Designing a nanobody against ribosomal protein uL24

The nanobody covers a patch of strands and loops on large ribosomal subunit protein uL24, from an unclassified Ignavibacteriota organism. The patch is rich in glutamate, lysine and arginine, whose charged tips can form salt bridges and whose carbon stems offer surfaces for packing.

Target sequence: MKLKIKKGDTVQVITGVDKGKEGRVLEIYPSKMKVLVEGVNEKIKHEKPSQQNQQGGRVTKSAPLHYSNVKLIQSK

Starting nanobody: DVQLQESGGGLVQAGGSLRLSCAASGSTFGITMMGWWRQAPGKEREFVARIWIDGGIRLADSVKGRFTISIDSAENTLALQMNRLKPEDTAVYYCFALRGSYYWGQGTQVTVSS

All structures here are predicted, and every change in binding is a model's assessment of them, not a measurement. Residues are numbered sequentially along each chain, without an antibody numbering scheme. Each variant mutates the nanobody, starting from the best design so far, and is compared with that design.

R50K with S101F is predicted to be strongly damaging. In the starting design, R50 in CDR2 lies against target E22 and forms a salt bridge with it, while S101 in CDR3 hydrogen-bonds to target E42. Lysine keeps the charge but lacks arginine's flat, branched head, and phenylalanine has no hydroxyl. The variant cannot be placed reliably, and either mutation could be responsible.

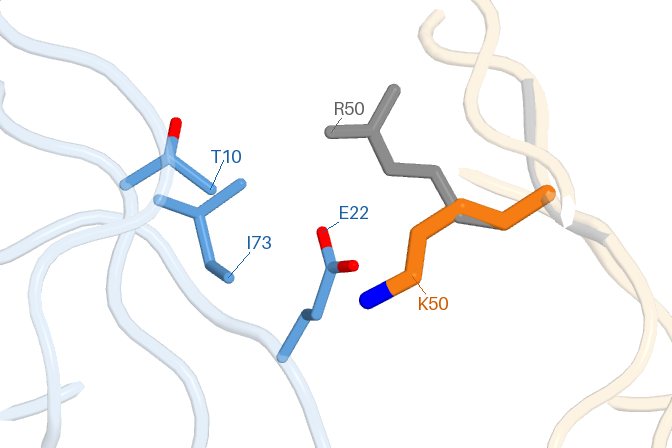
R50K laid onto the earlier pose, with the old side chain gray, the new one orange, and target T10, E22 and I73 blue. In every panel, a dashed line is a polar contact in that particular model; only those that persist from model to model count as bonds in the text.

W52D with Y102N is also predicted to be very damaging. W52 in CDR2 rests on target T10, G23 and R24. Y102 in CDR3 contacts target K21 and G39 and hydrogen-bonds to the backbone of target E22. Small polar residues probably cannot replace these two rings, and no dependable binding mode emerges.

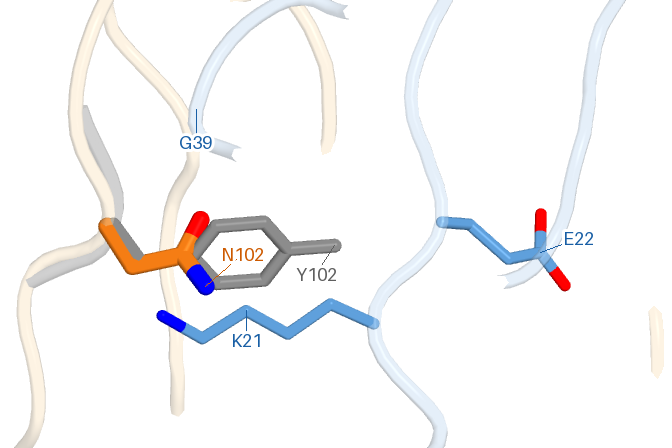
Y102N overlaid on the earlier pose, with target K21, E22 and G39.

W52F is predicted to be advantageous and is carried forward. The smaller ring still meets target T10 and R24 but no longer reaches target G23. Tryptophan's full bulk seems unnecessary here, although the contacts do not explain the gain.

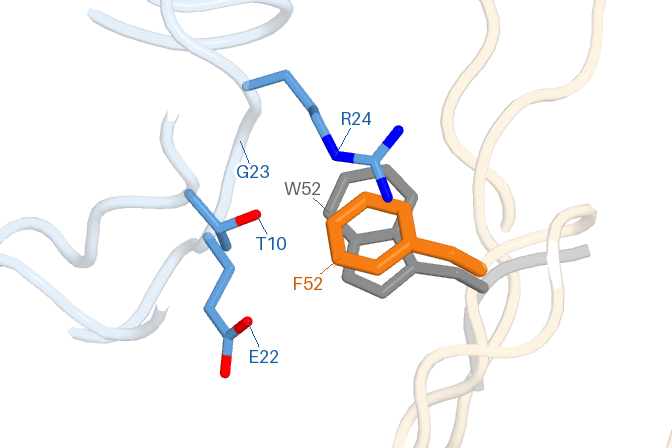
W52F beside target T10, E22, G23 and R24.

Together, T32F and D54E are predicted to be advantageous, and both are kept. Position 32 in CDR1 trades a hydrogen bond to target E38 for packing against target R24. Position 54 in CDR2 gives up its salt bridge to that arginine and has no stable partner, while the nanobody's F52 leaves target R24 and gains target Q74. A ring against the arginine may be worth more than the lost polar contacts, but neither mutation is tested alone.

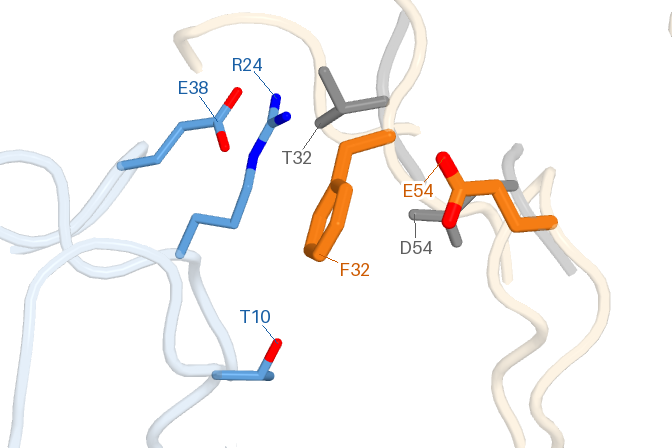
T32F and D54E with target T10, R24 and E38.

The combination of F32S, S101T and Y102E is predicted to be severely damaging. It removes the rings lying against target R24 and K21, and adds a methyl group beside the hydroxyl that bonds to target E42. The new glutamate might also be repelled by nearby acidic residues, though the model gives no trustworthy structure to check this against.

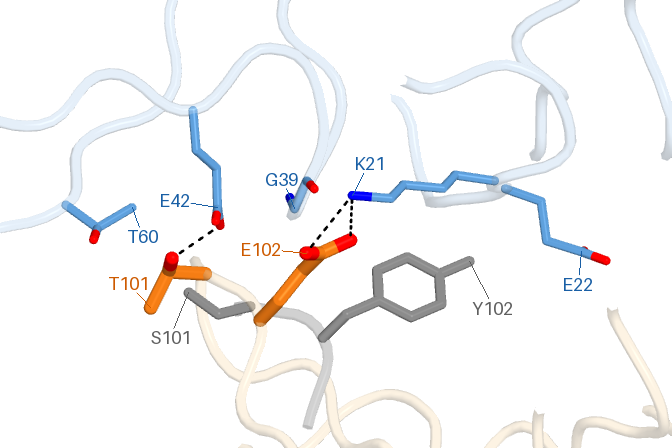
Y102E and S101T with target K21, E22, G39, E42 and T60.

M33L, in CDR1, is predicted to be damaging. Methionine packs against target E22, which leucine only grazes. The nanobody's W37, F52 and R58 also lose packing against target K21, Q74 and E22, respectively. The long, flexible methionine may help seat the surrounding interface in a way that a shorter, branched chain cannot.

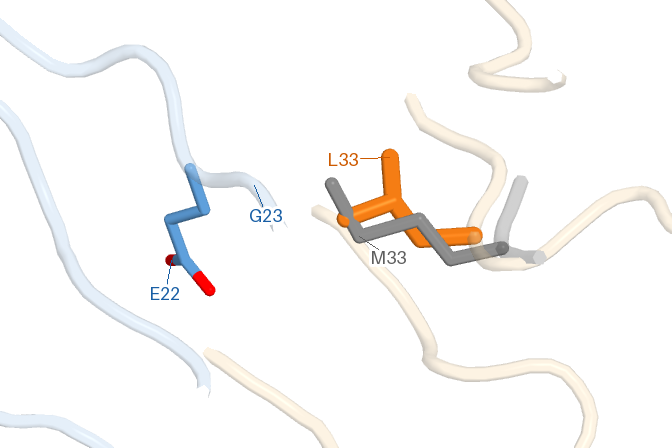
M33L next to target E22 and G23.

F32Y with Y102W is predicted to be highly damaging. Both positions stay aromatic, yet the nanobody has no clear placement. Tryptophan may be too large for the site at target K21 and G39, and it lacks the tyrosine hydroxyl that probably bonds to the target backbone. The hydroxyl added near target R24 could also contribute.

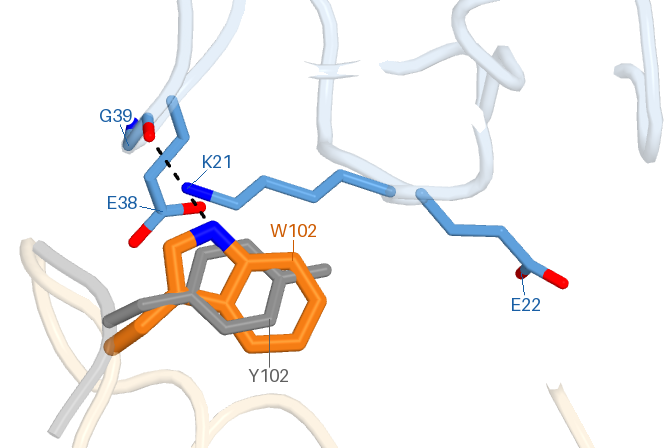
Y102W among target K21, E22, E38 and G39.

Pairing F32W with L98F is likewise predicted to be strongly damaging. F32 sits against target R24, and L98 in CDR3 against target E38. Enlarging both may crowd the interface, but the resulting structure is too uncertain to show a clash.

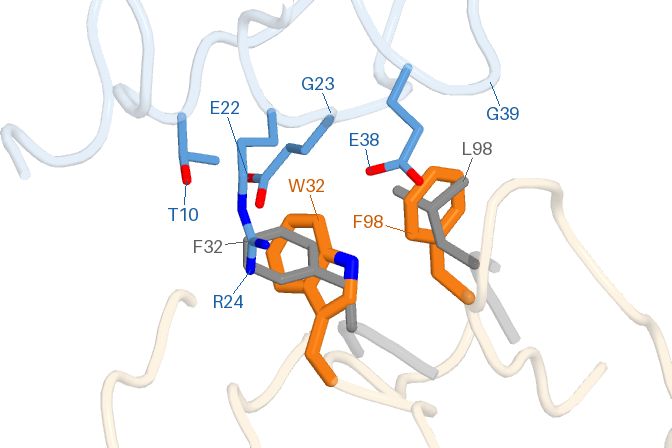
L98F and F32W with target T10, E22, G23, R24, E38 and G39.

For F32I with R50Y, the predicted effect is very damaging. Isoleucine takes the flat ring away from target R24, and tyrosine cannot keep the salt bridge to target E22. No reliable complex results, and this variant does not separate the two losses.

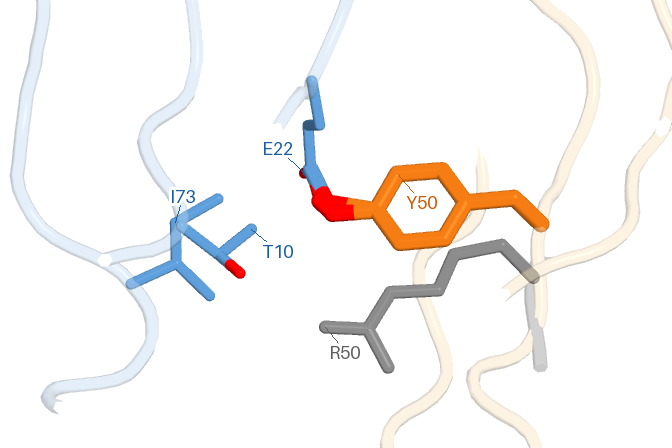
R50Y near target T10, E22 and I73.

F32L with Y102G is predicted to be severely damaging. Leucine offers target R24 a nonpolar chain in place of a ring, while glycine leaves no side chain to cover target K21 and G39 and may loosen CDR3. The new contacts cannot be established.

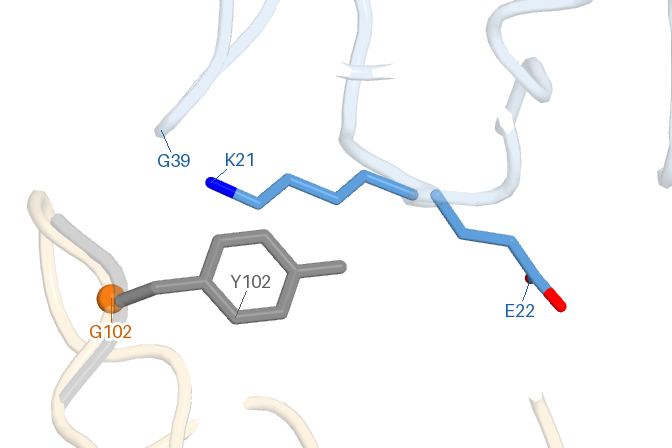
Y102G set onto the earlier pose, with target K21, E22 and G39.

R58Y alone is predicted to be highly damaging. In the best design so far, this CDR2 arginine packs against target E22 and gives it a second salt bridge. With neutral tyrosine the model finds no convincing fit, which suggests that the nanobody's R50 is not a sufficient partner for that glutamate.

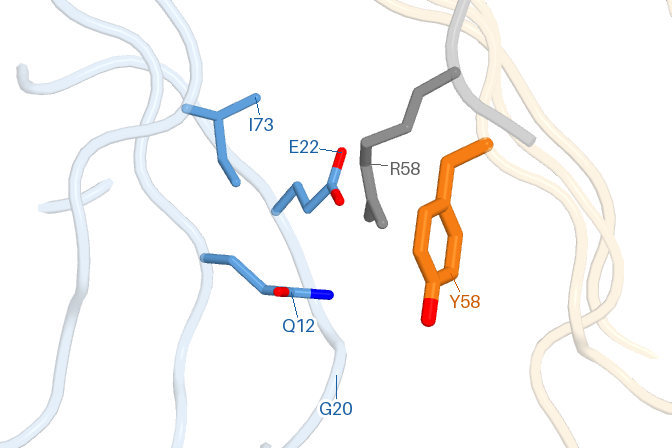
R58Y with target Q12, G20, E22 and I73.

On its own, R50Y is predicted to be strongly damaging. Tyrosine removes the other positive charge paired with target E22, and the placement becomes uncertain even with the nanobody's F32 intact. This mutation is therefore enough to account for the earlier result with F32I.

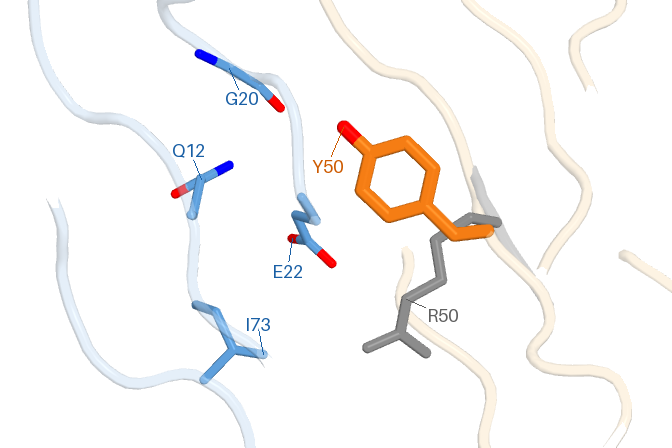
R50Y with target Q12, G20, E22 and I73.

L98R is predicted to be very damaging. Leucine rests against target E38, so an arginine might seem to offer a salt bridge, but no credible binding mode is found. The site probably favors compact nonpolar packing and has little room for a long charged chain.

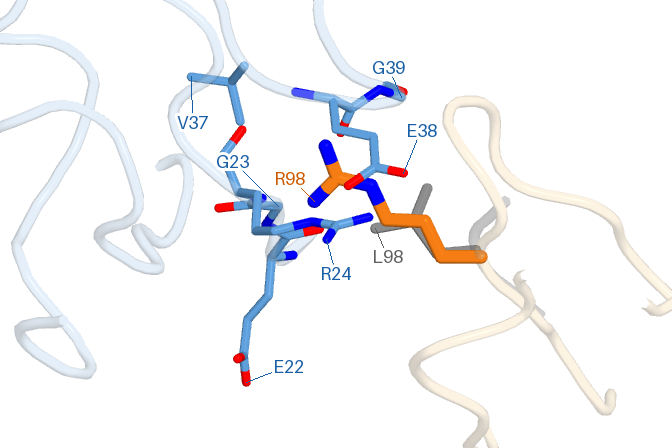
L98R laid onto the earlier pose, with target E22, G23, R24, V37, E38 and G39.

The variant carrying F52S and Y102V is predicted to be severely damaging. It removes one ring from target T10 and Q74 and another from target K21 and G39. Lost packing is a plausible cause, as is valine's lack of a hydroxyl, but the model cannot settle on a structure.

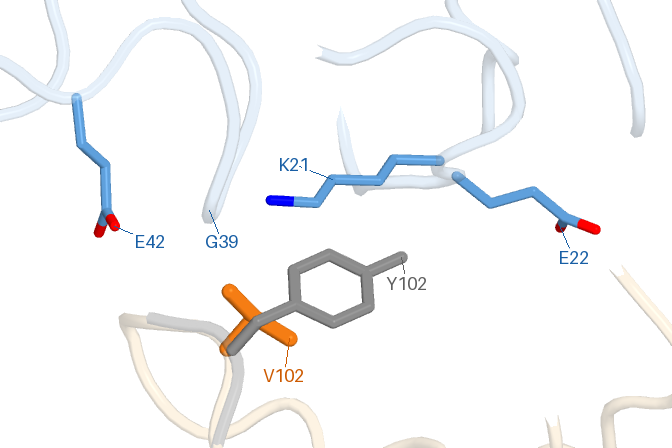
Y102V overlaid on the earlier pose, with target K21, E22, G39 and E42.

F32L with R50F is predicted to be highly damaging and leaves the placement unresolved. Phenylalanine, like tyrosine, cannot form a salt bridge with target E22. That likely cost obscures whether leucine would be tolerated against target R24.

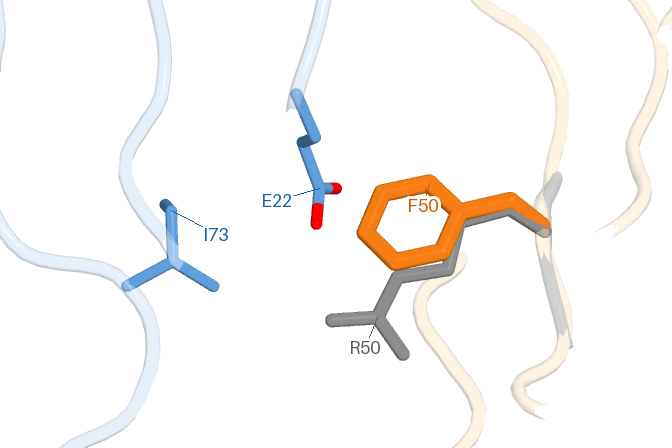
R50F set onto the earlier pose, with target E22 and I73.

F52L, G56S and S101L are together predicted to be advantageous, and all three are carried forward. L52 only brushes target T10 and Q74, where phenylalanine packed. However, S56 in CDR2 hydrogen-bonds to target Q74, where glycine had no lasting contact, and the nanobody's E54 now bonds to it too. L101 exchanges serine's hydrogen bond with target E42 for packing on target E42 and T60. The nanobody's Y102 gains a backbone hydrogen bond to target E42, while R58 keeps its salt bridge to target E22 but stops packing there. The new contacts seem to outweigh the losses, though no single mutation can be credited.

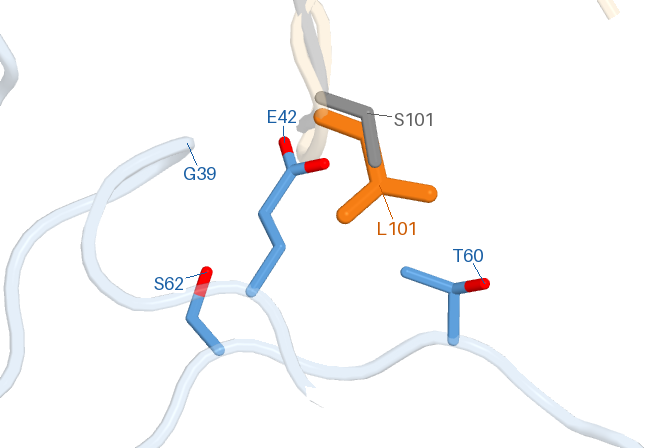
S101L with target G39, E42, T60 and S62.

R50K by itself is predicted to be strongly damaging. Arginine both packs against target E22 and pairs with its charge, and with lysine the nanobody is no longer placed reliably. Positive charge alone appears insufficient, so arginine's reach or hydrogen-bonding geometry probably matters.

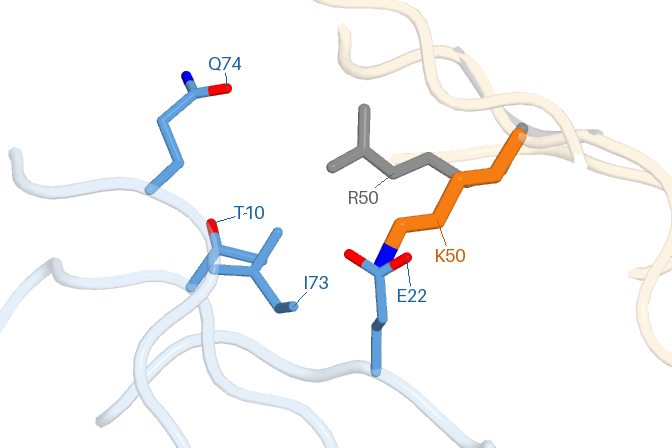
R50K laid onto the earlier pose, with target T10, E22, I73 and Q74.

Combining M33Q, E54T and L101R is predicted to be very damaging. Q33 replaces packing on target E22 with a hydrogen bond to its backbone, and T54 loses the hydrogen bond to target Q74. R101 only skims target G39 and E42, giving up leucine's packing. The nanobody's Y102 also loses its backbone bond to target E42, although F32 gains contact with target T10. The cost may be spread over all three mutations.

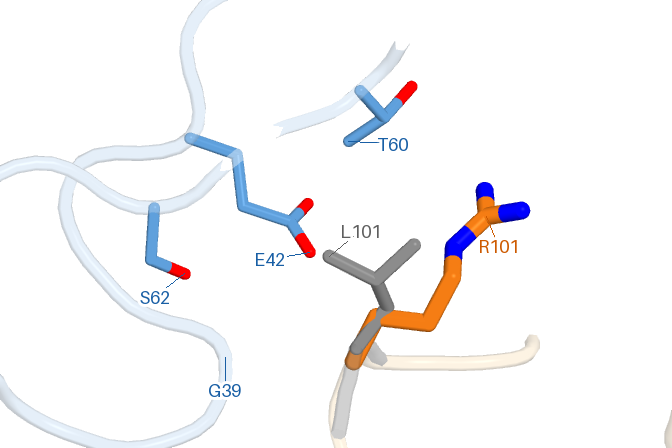
L101R with target G39, E42, T60 and S62.

The best design overall carries T32F, W52L, D54E, G56S and S101L. It is predicted to bind far better than the starting nanobody, and its interface is modelled with moderate confidence.

Final nanobody: DVQLQESGGGLVQAGGSLRLSCAASGSTFGIFMMGWWRQAPGKEREFVARILIEGSIRLADSVKGRFTISIDSAENTLALQMNRLKPEDTAVYYCFALRGLYYWGQGTQVTVSS

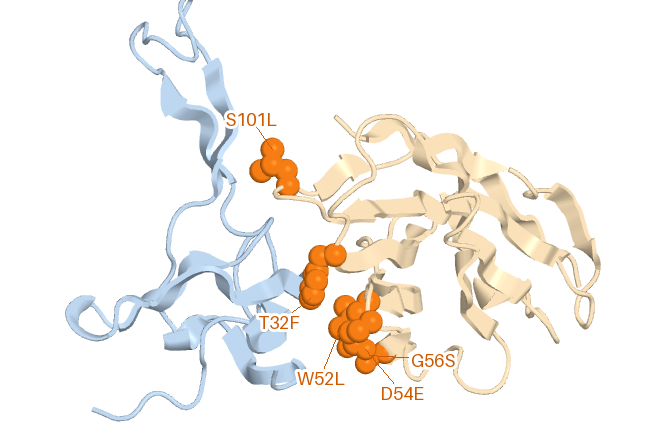
The final complex, with the target pale blue, the nanobody pale orange, and side chains that differ from the start as orange spheres.

The predictions favor a binder that surrounds target E22 with arginines at positions 50 and 58 and methionine at 33, and that sets leucine 98 against target E38. Single mutations support each of these choices. Tyrosine 102 also looks important for covering target K21 and G39: every variant replacing it is predicted to be much worse, though each carries other mutations. The nanobody's framework W37, against target G20 and K21, and its G100, whose backbone bonds to target E38 and G39, belong to the interface but are never varied.

Around this core, the predictions favor phenylalanine at 32 against target R24, hydrogen-bonding side chains at 54 and 56 for target Q74, and leucine at 101 against target E42 and T60, all of which arrive in combinations. Position 52 accepts a nonpolar residue smaller than tryptophan. The predictions argue against replacing either arginine with an aromatic residue, using lysine at 50 or leucine at 33, and putting arginine at 98 merely because a target glutamate is close.